Scientist: The target is a dinitrogenase iron-molybdenum cofactor biosynthesis domain-containing protein from Bacteroidia: MSNLKNQKKHHPMKVAITSSGKELTSLPDKRFGRCNCFVIYDTESDSVEVVDNPSRDYNEGAGPAAMQLIASKGAGKIITGHLGGKAASVAKQLGIEMTPLDDNQRSVEEVIQMIKQNS

The starting binder is a nanobody: QVQLVETGGGLVQTGGSLRLSCKASGRTSSLREMGWFRQAPGKERDFVAKINWRNGSTTYADSVKGRFTISRDNASNMVYLLMNNLKPEDTAVYYCAASTLKVITTEWNLWFKYWGQGTQVTVSS

Folding the sequences together gives this model.
């Protein structure tokens, strides 16, 4: 709506969705730090970027590393199934909101369409 | 919800030209990008060109830059691909595609939702 909001707490203009694959038909991934990839949807430009998740293979620290990755892409909101305590702490510090995945088995593109519909 | 129909394929000699057309129908107001992809026998579908439906900016695969031109006519819901200086390696089924999203990733084919049936282009020696 208004583009006059400059405060960190109210700018979920880019939404990161944890995905099991790179296709529009892929299901979201329940995991955050070890998800296959992220789909970054920008609600203002109506654009999508698929971002590989190298932290899925880390021995430790996958959640915080993944959070830093999506923050570097400008995400202000994440949609995922589970957020571990360390990742949740980093999200809070960065002002990134978390919304849990719906149980309805919607594809990532369908999740994006729901975001568009409710905007 | 969006239907795409390609026309204009055919047989052409090396060095020749061909123009493909794509008519979009249905809920076209939601479209953000349209493009062309091609698939040669036994190969995966490859990106050829795309155009931003709203501002007209274009992107081309390196293999067709300088030879192919994508254009649009929003009033008629048409997208065109003018193919000049055709080579045998351009032989493929050409598909028109459309997306309701602006696709930033290099794997563009994975995020185009609507696809036409395809039109054959055959470039003979």
């Amino acid at each position: 709506m208004s583009n006059l909001k400059n405060q960190k707490k109210h700018h979920p203009m880019k939404v990161a969705i944890t995905s099991s694959g790179k296709e529009l038909t892929s299901l979201p991934d329940k995991r955050f730090g070890r998800c296959n990839c992220f789909v970054i949807y920008d609600t203002e430009s109506d654009s999508v970027e698929v971002v590989d998740n190298p932290s899925r293979d880390y021995n430790e620290g996958a959640g915080p590393a993944a959070m830093q990755l999506i923050a570097s892409k400008g995400a202000g909101k994440i949609i995922t199934g589970h957020l571990g305590g360390k990742a949740a702490s980093v999200a809070k510090q960065l002002g990134i909101e978390m919304t849990p995945l719906d149980d309805n088995q919607r594809s990532v593109e369908e999740v994006i369409q729901m975001i568009k519909q409710n905007s | 919800q969006v239907q795409l129909v390609e026309t204009g394929g055919g047989l052409v000699q090396t060095g020749g030209s061909l123009r493909l057309s794509c008519k979009a129908s249905g809920r076209t107001s939601s479209l953000r990008e349209m493009g062309w992809f091609r698939q040669a026998p036994g190969k995966e579908r490859d990106f050829v060109a795309k155009i931003n439906w709203r501002n007209g900016s274009t992107t081309y695969a390196d293999s067709v830059k300088g030879r192919f031109t994508i254009s649009r006519d929003n009033a008629s819901n048409m997208v065109y691909l003018l193919m000049n200086n055709l080579k045998p390696e351009d032989t493929a089924v050409y598909y028109c595609a459309a997306s309701t999203l602006k696709v930033i990733t290099t794997e563009w084919n994975l995020w185009f939702k609507y696809w036409g049936q395809g039109t054959q282009v055959t470039v003979s020696s």

How does it sit?

Colleague: Mostly on CDR3. Numbering each chain sequentially, rather than by an antibody scheme, binder K102 and I104 pair backbones with the target strand around V48, and L110 does so with target L24. Binder L101 and W111 cover a hydrophobic patch including target V48 and I112. Binder R32, E107 and K113 form salt bridges with target D46, K22 and E109, respectively. Every structure and binding effect here is computed, not measured.

Scientist: What do V103F and L110Y do to this parent?

Colleague: Predicted binding is weaker. V103 only grazed target V48, while L110 lay against target K22 and E23. The variant has no reliable pose, so crowding by either ring is only a guess.

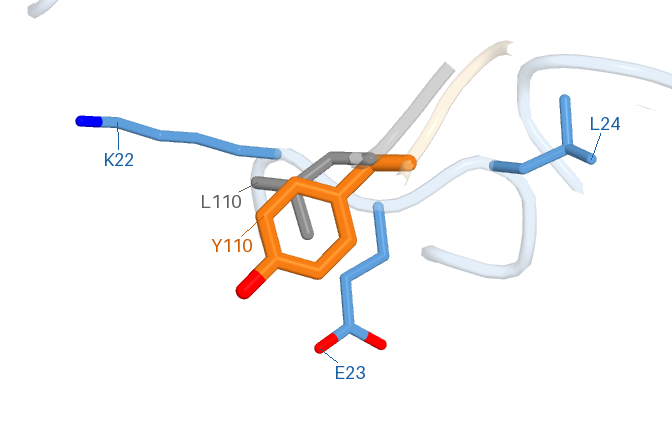
L110Y beside target K22, E23 and L24, with the old side chain gray, the new one orange and target residues blue. These views use one predicted model apiece and draw its polar contacts as dashes; the description keeps to bonds found in a majority of the models.

Scientist: And L101A with F112L?

Colleague: They weaken predicted binding, leaving the pose uncertain. L101 rested on target Y41, D46, V48 and I112, which alanine probably cannot cover. Binder F112 only brushed target L24, but its change may contribute too.

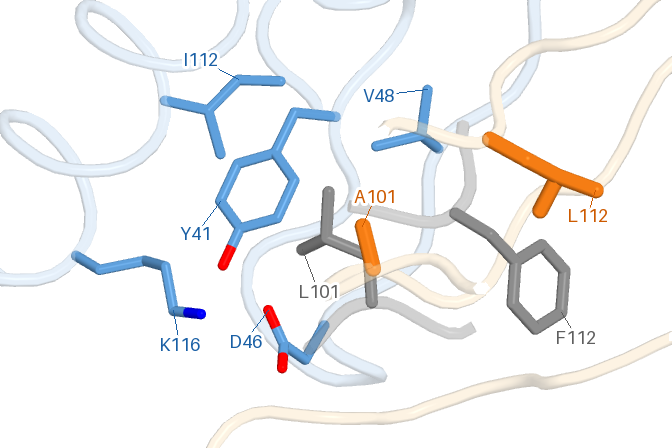
L101A and F112L, with target Y41, D46, V48, I112 and K116.

Scientist: What about W111L and F112I?

Colleague: Predicted binding is weaker, with no dependable pose. W111 hydrogen-bonded to the target's K22 backbone and spread across its L24, V39, V48 and I112. Leucine lacks both that reach and the ring NH, a plausible cause, though F112I is not separated out.

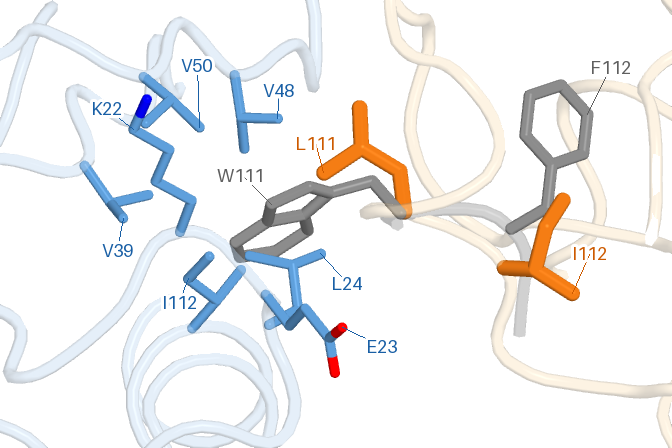
W111L and F112I, with target residues including K22, L24, V39 and V48.

Scientist: Suppose the changes are I104W and W111G?

Colleague: The prediction is weaker binding, and placement is unclear. Glycine removes the tryptophan's packing entirely, while a bulky ring arrives where I104 lay against target S47. Either could unsettle the loop.

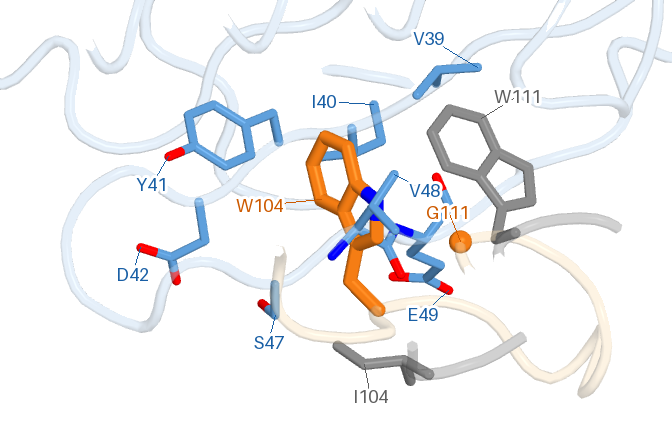
I104W and W111G laid onto the parent's pose, with target V39, Y41, S47 and V48.

Scientist: How do T105F and L110Q fare?

Colleague: Predicted binding comes out weaker. T105 touched target V50, and L110 leaned on target K22 and E23. Without a trustworthy pose, neither replacement can be singled out.

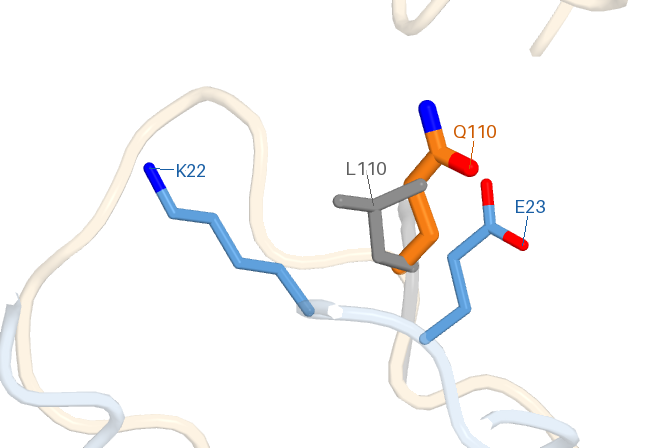
L110Q beside target K22 and E23.

Scientist: And T105N alone?

Colleague: Predicted binding is stronger, so this becomes the parent. Threonine packed against target V50, whereas asparagine makes no persistent target contact in this model. The contacts don't explain the gain.

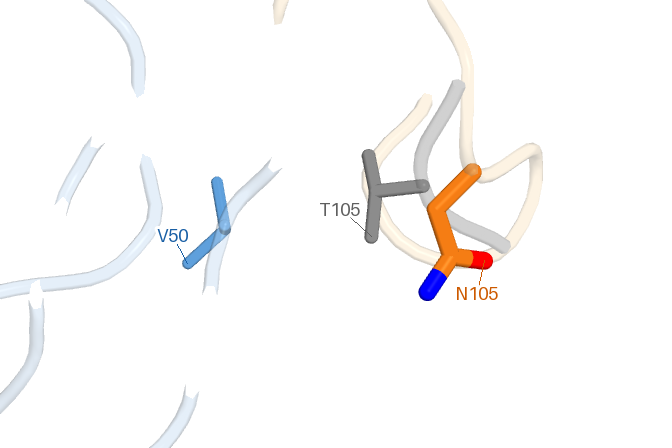
T105N beside target V50.

Scientist: What happens with N52G and K102N?

Colleague: Predicted binding is much stronger, and both carry forward. N102 keeps the backbone pairing with target D46 and V48 and adds a hydrogen bond to the target's S45 backbone. Binder V103 settles against target V48, while L101 loses target D46. Position 52, in CDR2, has no steady target contact either way, but glycine might help indirectly, so the credit stays with the pair.

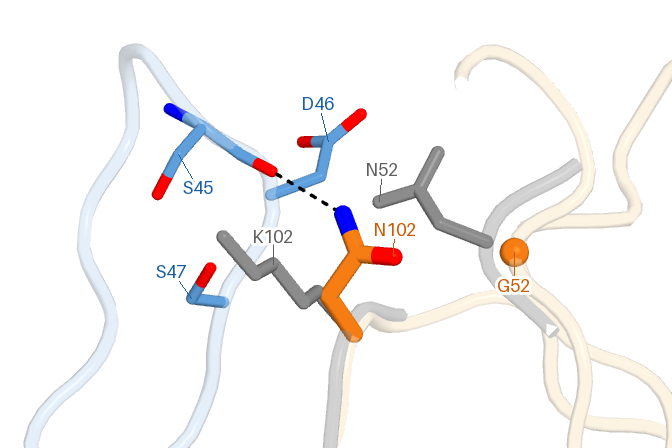
K102N and N52G, with target S45, D46 and S47.

Scientist: How about L101F with L110G?

Colleague: They strengthen predicted binding and join the parent. F101 keeps target Y41, V48 and I112 and also reaches target E109, so the ring may fill that patch better. G110 gives up packing on target K22 and E23 but retains the L24 backbone bond, and binder W108 now meets target K22. The pair gains even though binder T100 loses its hydrogen bonds to target Q113 and K116, and W111 loses target V50.

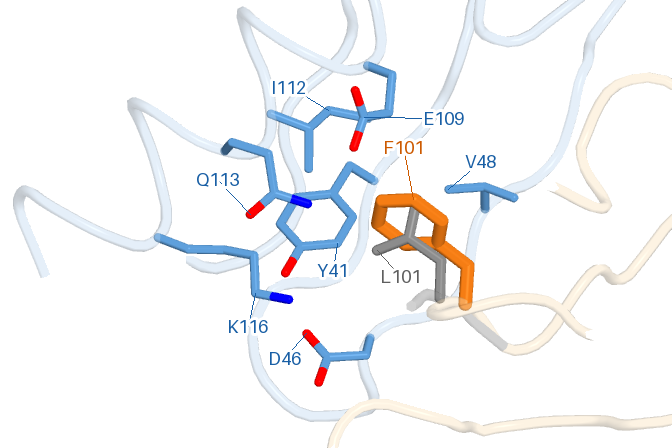
L101F among target Y41, V48, E109 and I112.

Scientist: What does V103D do?

Colleague: It makes predicted binding much weaker, with no reliable pose. Valine only lightly touched target V48, yet this single change matters greatly. A carboxylate may be poorly tolerated beside that hydrophobic residue, on an already acidic surface.

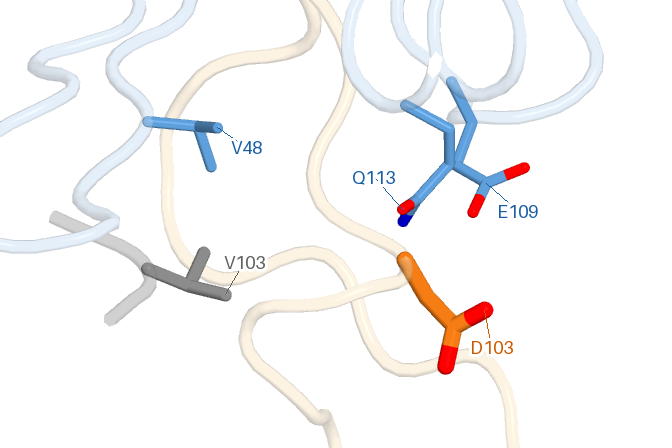
V103D laid onto the parent's pose, with target V48, E109 and Q113.

Scientist: And N102Y together with G110I?

Colleague: Predicted binding is far weaker. Y102 keeps the strand pairing but loses the bond to target S45. I110 packs against target K22 and E23 but loses the backbone bond to L24, and F101 slips off target E109. The branched side chain may displace the loop, though it isn't tested alone.

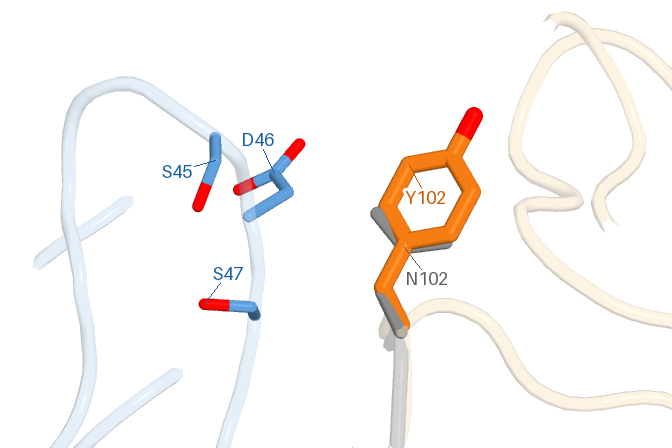
N102Y beside target S45, D46 and S47.

Scientist: What follows from G110L and W111V?

Colleague: Much weaker predicted binding, and no clear pose. G110 bonded to the target's L24 backbone, with W111 covering the adjacent hydrophobic patch. Valine is probably too small for that job, and the restored leucine may add to the loss.

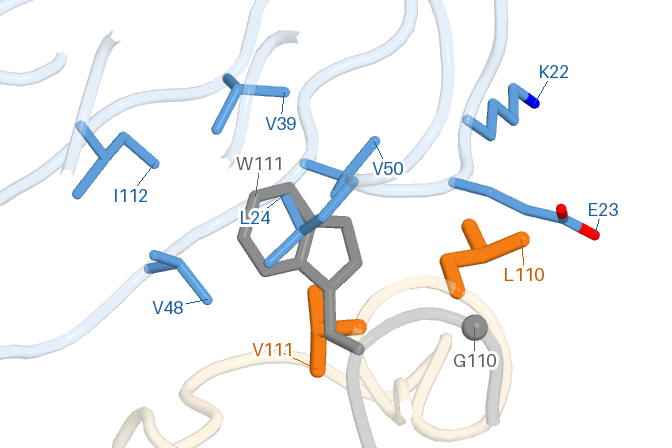
G110L and W111V, with target residues including K22, L24, V39 and V48.

Scientist: What about F101Y and N102K?

Colleague: Predicted binding is essentially unchanged, and the parent stays. Y101 keeps the ring's packing and adds hydrogen bonds to target E109 and Q113, while K102 loses the bond to target S45. These effects may cancel, or both may be small.

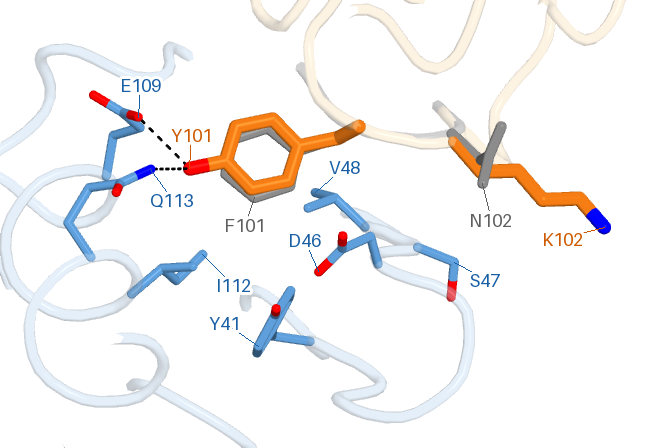
F101Y and N102K, with target residues including Y41, S47, E109 and Q113.

Scientist: And V103Y with G110S?

Colleague: Binding is predicted to be far weaker. Y103 gains packing on target V48 and V50, but S110 loses the backbone bond to target L24 and merely skims E23. Even a small side chain may disturb this turn, although the tyrosine could also be responsible.

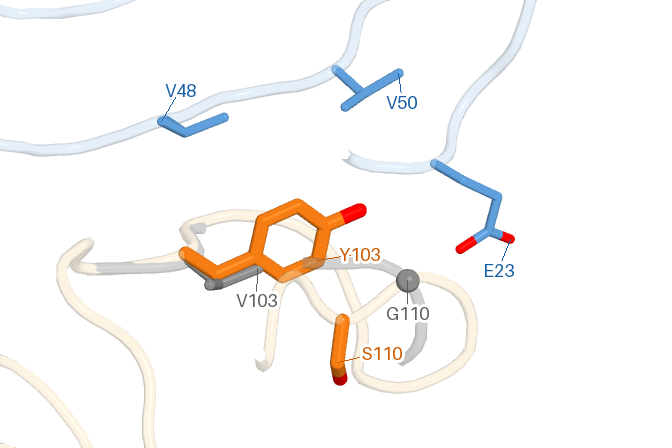
V103Y and G110S, with target E23, V48 and V50.

Scientist: How do N102F and W108N turn out?

Colleague: Predicted binding is stronger, and both are kept. F102 loses the bond to target S45 but preserves the strand pairing and packing on S47, suggesting that bond is dispensable. Binder N108 trades tryptophan's packing on target K22 and V50 for a hydrogen bond to the K22 backbone. That may secure the loop, but neither change is isolated.

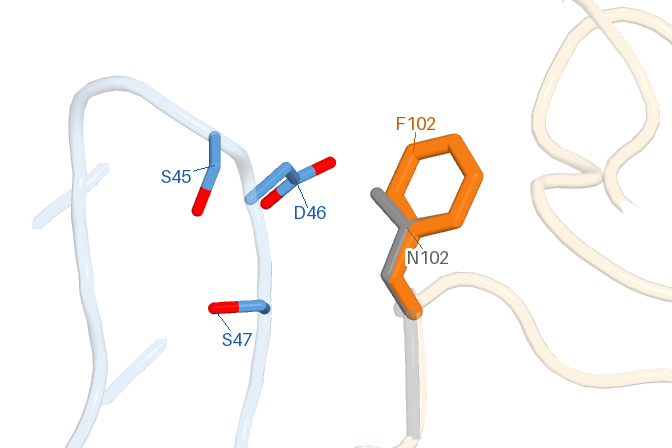
N102F beside target S45, D46 and S47.

Scientist: What do G110L and F112V give?

Colleague: Far weaker predicted binding. L110 packs on target K22 and E23 but loses the L24 backbone bond, while W111 leaves target E23 and gains V50. Binder V112 grazes target L24 just as phenylalanine did. Leucine allowed that backbone bond in the starting design, so the inferred preference for glycine may depend on the remodelled loop.

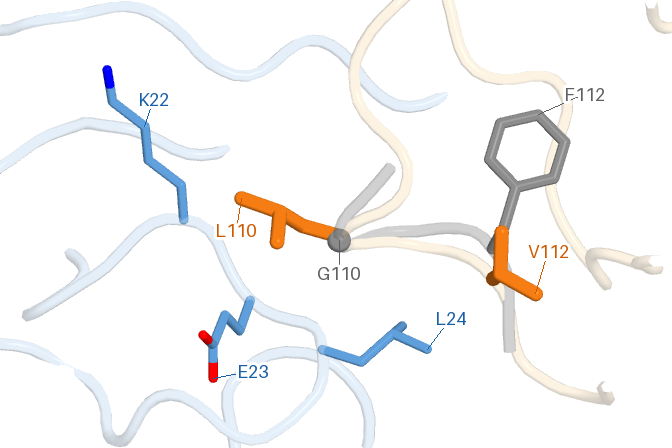
G110L and F112V, with target K22, E23 and L24.

Scientist: Which design is best overall?

Colleague: The one carrying N52G, L101F, K102F, T105N, W108N and L110G: QVQLVETGGGLVQTGGSLRLSCKASGRTSSLREMGWFRQAPGKERDFVAKIGWRNGSTTYADSVKGRFTISRDNASNMVYLLMNNLKPEDTAVYYCAASTFFVINTENNGWFKYWGQGTQVTVSS

Its predicted binding is much stronger than the start's, and its modelled interface is confident. Here N105 also hydrogen-bonds to the target's V50 backbone.

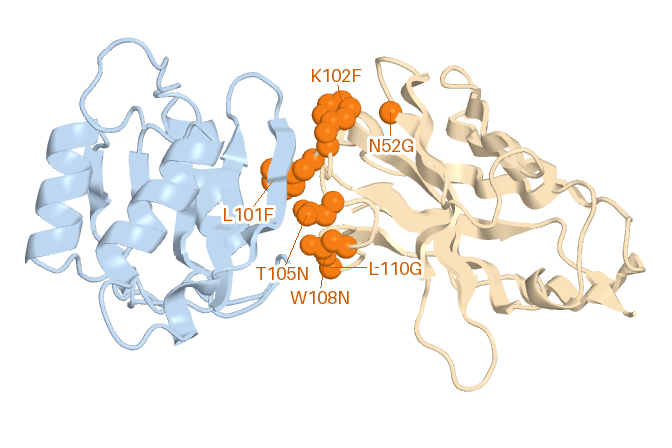
The final complex, with the target pale blue, the binder pale orange and side chains differing from the start as orange spheres.

Scientist: So what does this target want from a binder?

Colleague: The predictions favor a CDR3 that pairs backbones with target D46 and V48 through positions 102 and 104, and with target L24 through 110. They favor an aromatic ring at 101 and tryptophan at 111 over the hydrophobic patch. Position 102 accepts varied side chains, while asparagines at 105 and 108 can reach the target's backbone. Binder R32 and K113 keep their salt bridges to target D46 and E109.

The predictions argue against aspartate at 103 and, from paired changes only, against shrinking 101 or 111 or replacing glycine at 110. Extra side-chain packing does not appear to compensate for losing the backbone bond to target L24.